Researcher: What surface does the binder cover? The target is a Phytophthora No apical meristem-associated C-terminal domain-containing protein, or possibly one domain of it, and the binder is a 93-residue minibinder.

Target: MGGRDPRAKAKSPASESSVTTTYAASKRNQAKQRMDSIDKELKKAEAFHASTGSDMKELLLIFREDAHRRAEAKEKRRRDERDERRAEEKREREEREKVRRDEAALVEARRQQDQEDAK

Starting binder: SDEEVEMLEILIEILEDEEIQELQDEASDLVAEARRKGMDKDSRRAIRRKIRKKGQEIFKLVKEKLKDLDNDIVNEIMRRALLIIFSRIFSRA

Modeller: It covers a helical stretch where hydrophobic side chains lie among charged ones. Binder helix 1 meets the target around M35 and I38, helix 3 runs from target D55 to R70, and helix 4 lies across target L42, F48 and F63. The structures are predicted, and every effect on binding is a computed judgment of the interface, with nothing measured.

Researcher: Each design is compared with the current lead, initially the starting binder. What does F90->Y do in binder helix 4?

Modeller: The modelled interface improves, making this the current lead. Tyrosine keeps phenylalanine's packing against target F48, D55, M56 and L59. Its hydroxyl may suit this partly polar patch, though the unchanged contacts don't explain the gain.

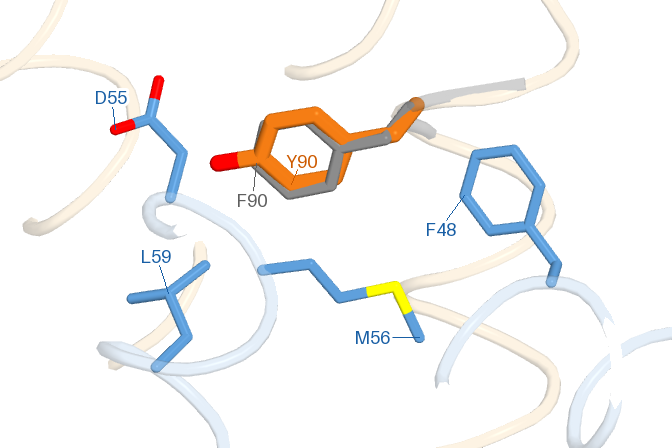
F90->Y beside target F48, D55, M56 and L59, with the old side chain gray, the new one orange and target residues blue. Here and below, any dashes link polar atoms that lie close in one sampled model; the text follows the consensus of the predictions, so the two can differ.

Researcher: And S87->W, a turn earlier?

Modeller: The calculation is indifferent, so serine stays. Tryptophan extends the contact with target A45 to E41, K44 and F48, but binder Y90 loses target L59, which may offset that.

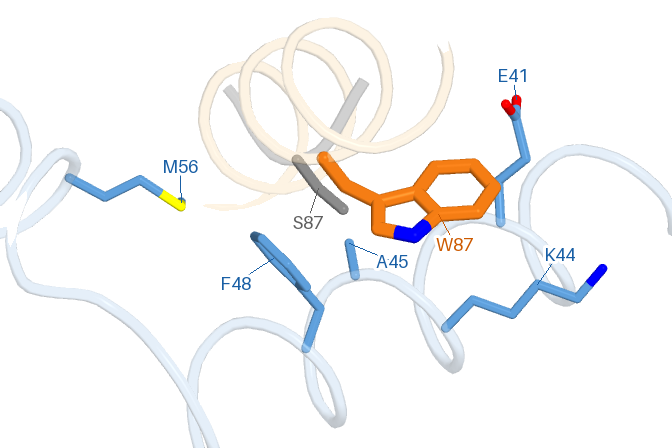
S87->W with target E41, K44, A45, F48 and M56.

Researcher: What about V5->T in helix 1?

Modeller: The modelled interface holds level, and valine remains. The similarly shaped threonine rests against target M35, which valine only grazes, to no evident benefit.

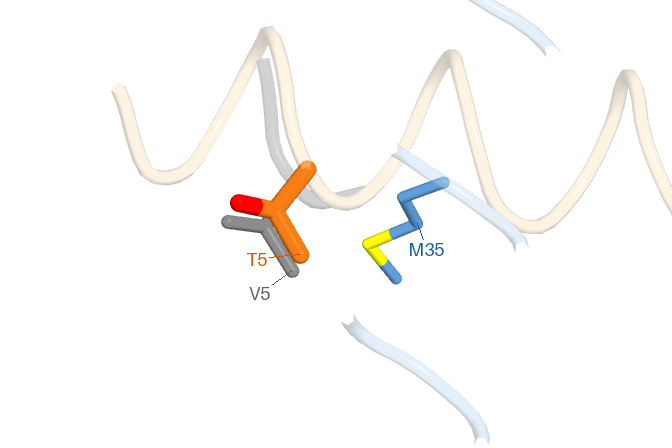
V5->T beside target M35.

Researcher: R88->Q, in helix 4?

Modeller: It is neither favored nor disfavored, and is not kept. A salt bridge with target E41 becomes a hydrogen bond, suggesting that a neutral polar partner suffices.

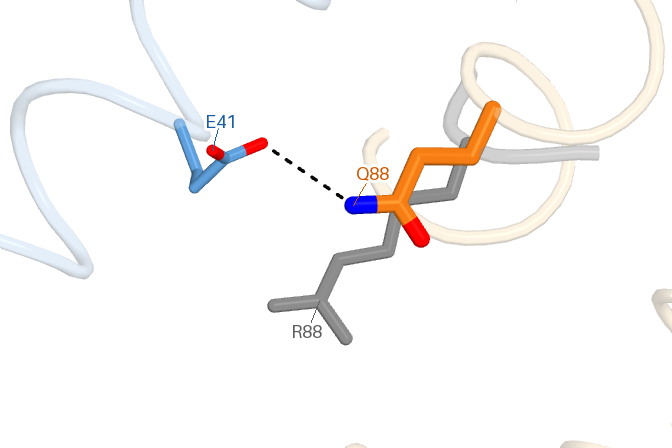
R88->Q beside target E41.

Researcher: How does L8->K/E16->S/F59->Y fare?

Modeller: The calculation favors it, and all three mutations enter the current lead. In helix 1, K8 keeps leucine's contact with target M35 and adds a salt bridge to D39, while S16 gives up the bridge to target R34. In helix 3, Y59 still lies against target F63 and D66, and now hydrogen-bonds to D66. Contacts also shift around the target's R70, and no single mutation can take the credit.

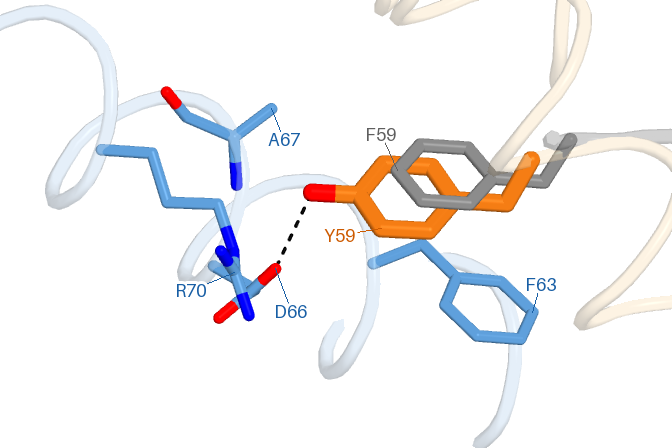
F59->Y with target F63, D66, A67 and R70.

Researcher: What happens with G55->H in helix 3?

Modeller: The modelled interface deteriorates, so glycine stays. Glycine just brushes target F63, whereas histidine finds no stable partner. Binder R48 loses its bridge to target D55, and binder Q56 leaves target F63, perhaps because the added bulk shifts the helix.

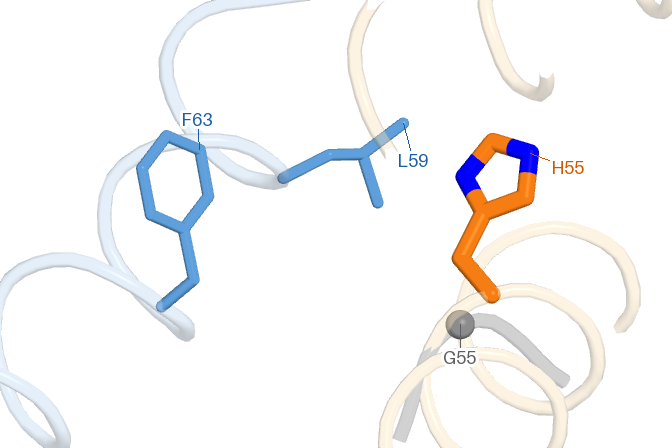
G55->H near target L59 and F63.

Researcher: And S87->I?

Modeller: It is strongly disfavored and dropped. Serine sits against target A45, but with isoleucine the complex cannot be placed reliably, leaving no contacts to interpret. Since tryptophan is tolerated, branching near the backbone is a likelier problem than size.

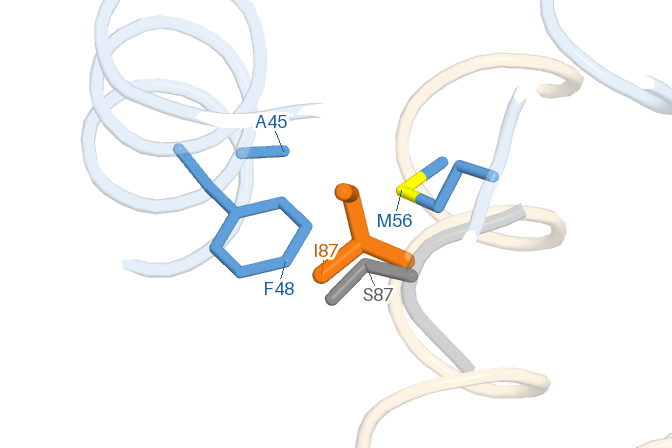
S87->I with target A45, F48 and M56.

Researcher: What about V74->L in helix 4?

Modeller: The calculation sees no real difference, and valine stays. It has no lasting target contact, and leucine only skims target R70, so the position seems peripheral.

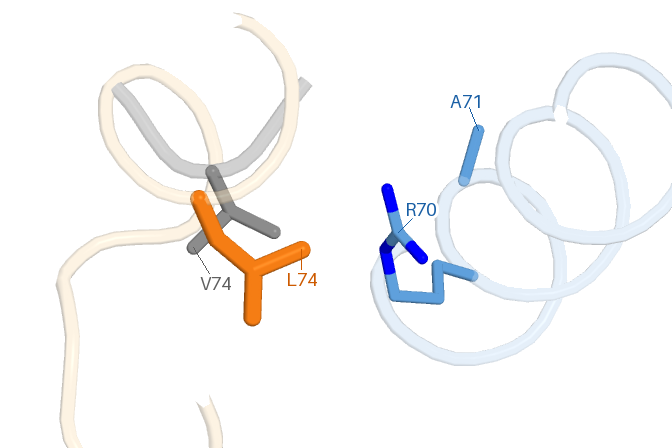
V74->L near target R70 and A71.

Researcher: K63->L, in helix 3?

Modeller: This improves the modelled interface and becomes the current lead. Lysine puts a positive charge beside the target's positive R70. Leucine keeps the packing and presumably relieves the repulsion. Binder loop residue L69 also gains a backbone hydrogen bond to target K74.

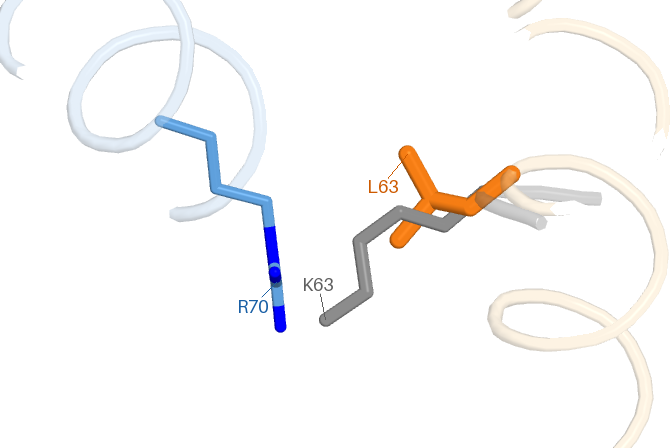
K63->L beside target R70.

Researcher: How does V5->T/R52->F/G55->H compare?

Modeller: The modelled interface deteriorates sharply, and none is kept. T5 loosens on target M35, F52 meets target I62 where arginine met L59, and H55 has no settled partner. Binder R48 and Q56 again lose their contacts. This design alone cannot apportion the blame.

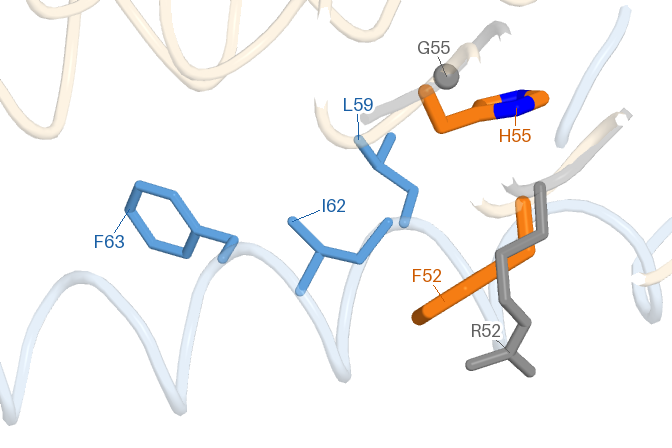
R52->F/G55->H with target L59, I62 and F63.

Researcher: And G55->H alone, on this lead?

Modeller: The calculation strongly disfavors it, so the lead stands. Histidine now reaches target L59, but binder R52 loses that contact, and binder R48 and Q56 come away once more. Histidine alone could therefore account for the previous result, and glycine probably allows the helices to sit close.

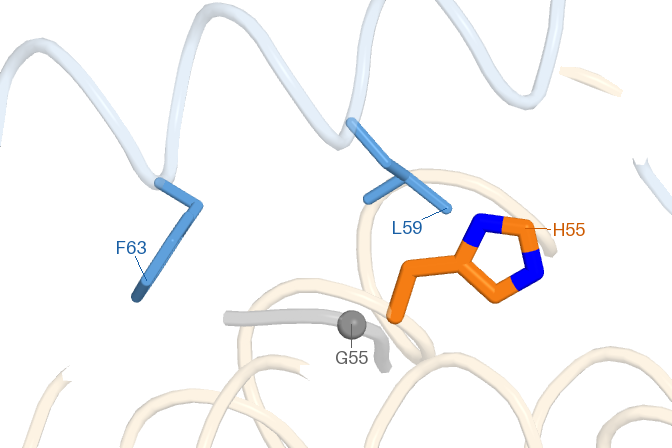
G55->H near target L59 and F63.

Researcher: What does N75->L do in helix 4?

Modeller: It is favored, giving a new current lead. Asparagine hardly reaches target A67 and A71, while leucine nestles against both and H68. Binder Y59 also gains packing on target A67. The alanines plausibly offer a shallow nonpolar seat for leucine.

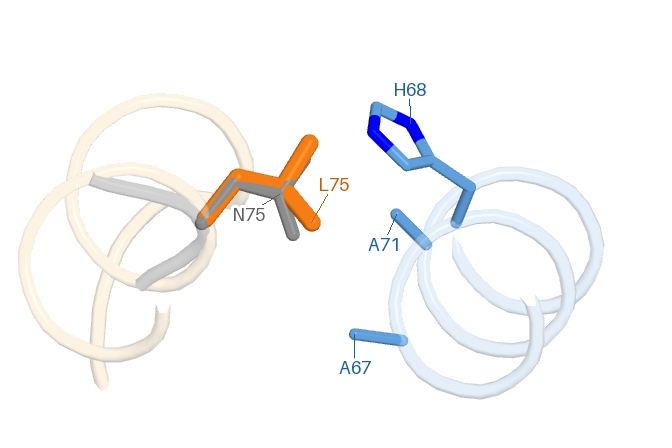
N75->L with target A67, H68 and A71.

Researcher: And L75->R?

Modeller: The modelled interface deteriorates, and leucine is retained. Arginine keeps just a faint touch on target A71, and binder Y59 loses its packing on target A67. That fits a preference for nonpolar contact here.

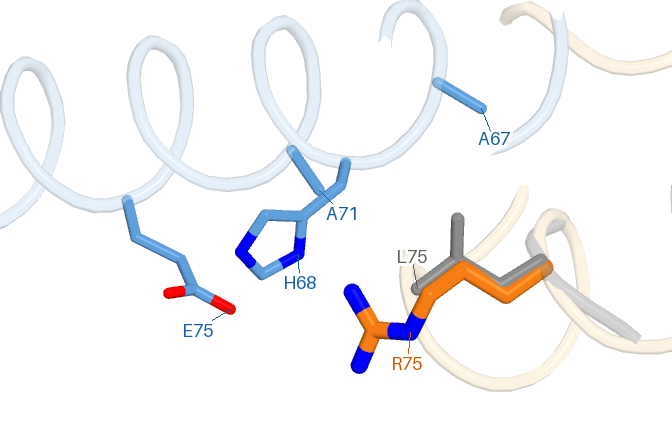
L75->R with target A67, H68, A71 and E75.

Researcher: L83->V, in the middle of helix 4?

Modeller: It is disfavored and left out. Valine keeps leucine's contacts with target A45, E46 and H49, adding L42, L60 and a backbone hydrogen bond to H49. However, binder Y59, F86 and Y90 each lose some packing, so the shorter side chain may reseat the binder at their expense.

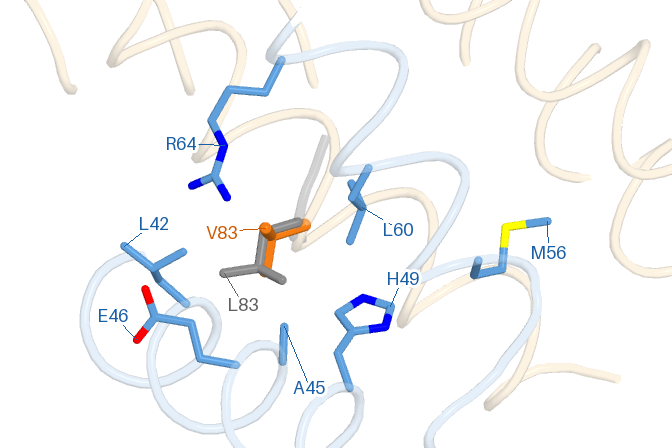
L83->V with target L42, A45, E46, H49, M56, L60 and R64.

Researcher: What about R52->P?

Modeller: A large deterioration in the modelled interface rules it out. Arginine lies against target L59, whereas proline touches E58, and binder R48 loses its salt bridge. Proline lacks a backbone amide hydrogen and may distort helix 3.

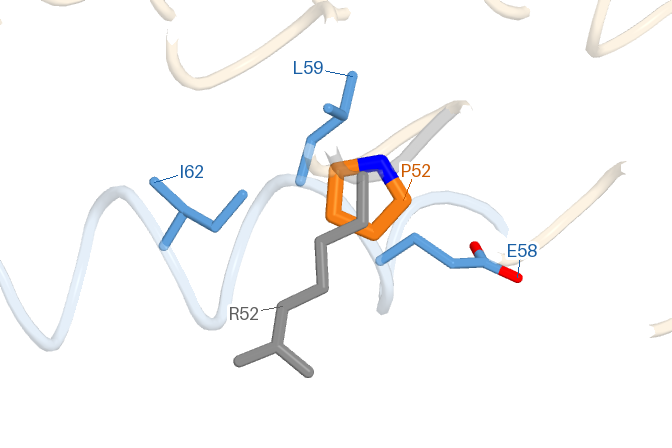
R52->P with target E58, L59 and I62.

Researcher: And R48->N, a turn earlier?

Modeller: The calculation disfavors it heavily, so arginine stays. The shorter, neutral asparagine loses the salt bridge to target D55 and gains nothing. With no other contacts changing, that pairing appears important.

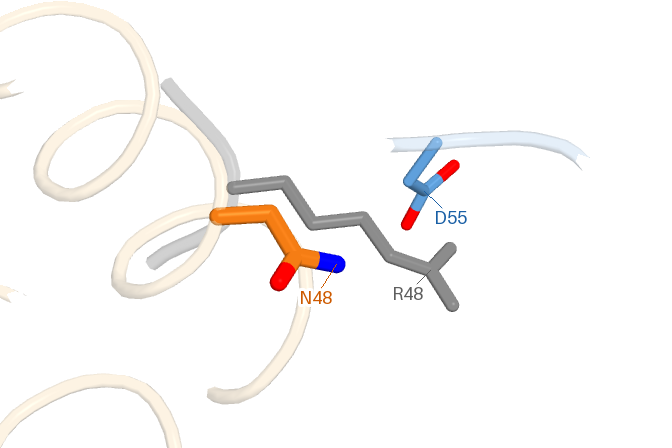
R48->N near target D55.

Researcher: What does K8->S do?

Modeller: The modelled interface is about unchanged, and lysine is kept. Serine still touches target M35 but cannot bridge to D39, and binder E9 leaves target M35. The bridge seems to contribute little.

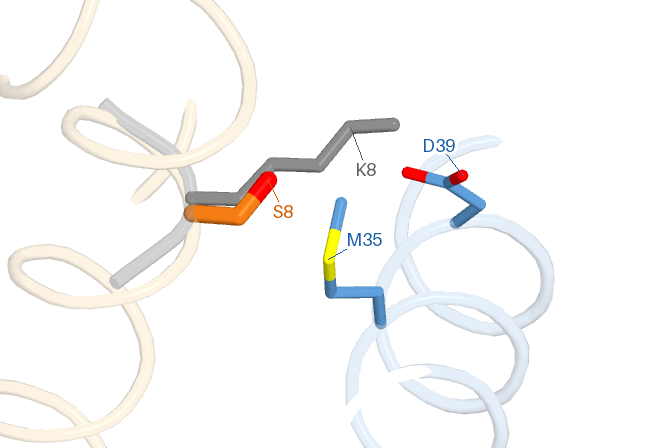
K8->S with target M35 and D39.

Researcher: I84->G, in helix 4?

Modeller: The modelled interface deteriorates greatly, so isoleucine remains. It packs against target E41 and L42, while glycine only skims L42 and A45. Removing the side chain probably leaves a gap and may loosen the helix.

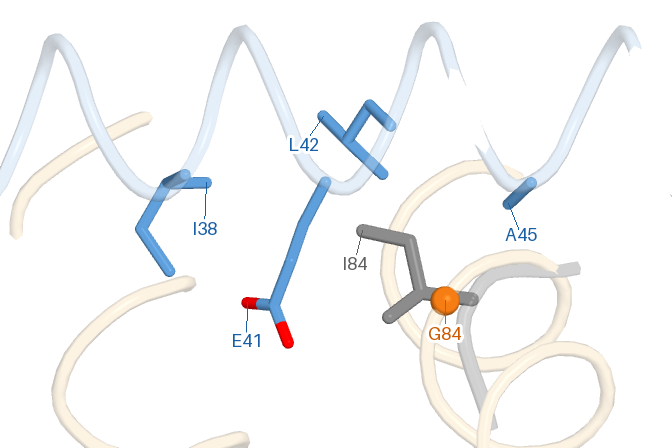
I84->G with target I38, E41, L42 and A45.

Researcher: And Y59->R?

Modeller: It is strongly disfavored and discarded. Tyrosine packs against target F63, D66 and A67, with hydrogen bonds to D66 and the backbone of F63 and A67. Arginine keeps some packing but loses those bonds, and its charge approaches target R70, where it is likely repelled.

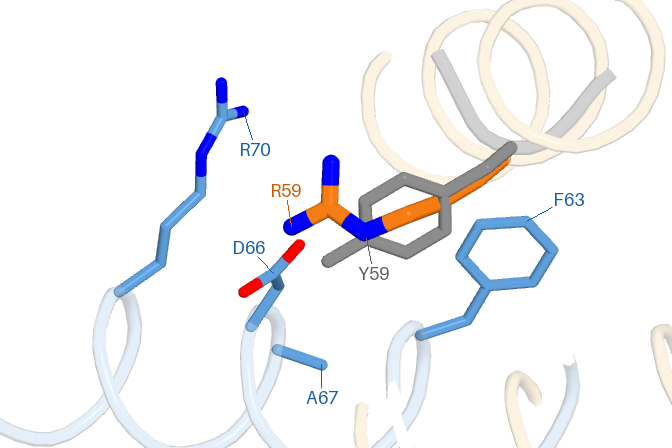
Y59->R with target F63, D66, A67 and R70.

Researcher: Which design is best overall?

Modeller: The one carrying L8->K/E16->S/F59->Y/K63->L/N75->L/F90->Y. The calculation favors it far above the start and predicts its interface with confidence.

Final binder: SDEEVEMKEILIEILSDEEIQELQDEASDLVAEARRKGMDKDSRRAIRRKIRKKGQEIYKLVLEKLKDLDNDIVLEIMRRALLIIFSRIYSRA

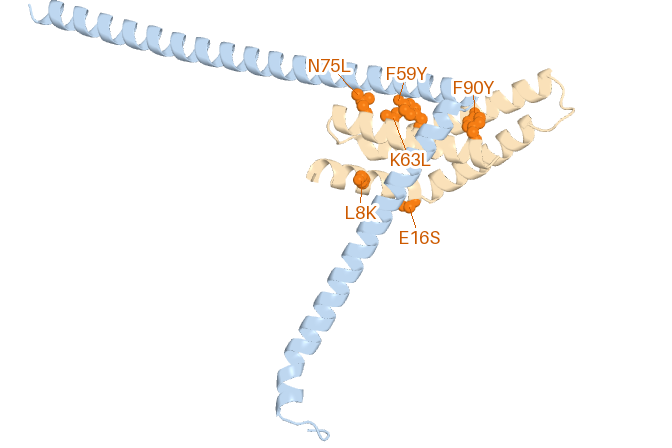
The final complex, with the target pale blue, the binder pale orange and side chains differing from the start as orange spheres.

Researcher: What does this target want from a binder?

Modeller: The predictions favor nonpolar packing along helix 4: isoleucine at binder 84 against target L42, leucine at 83 near target H49, leucine at 75 over target A67 and A71, and tyrosine at 90 by target F48 and M56. Binder F86 lies against the target's hydrophobic M56, L59, L60 and F63, though no design varies it.

In binder helix 3, they favor arginine at 48 for target D55, glycine at 55, tyrosine at 59 for target F63 and D66, and uncharged leucine at 63 beside target R70. Binder positions 5, 8, 74 and 88 tolerate the alternatives tried.

The predictions argue against positive charge at binder 59, 63 or 75, histidine at 55, proline at 52, isoleucine at 87, and smaller side chains at 83 or 84. Extra contacts at one position are not enough when neighboring residues lose theirs.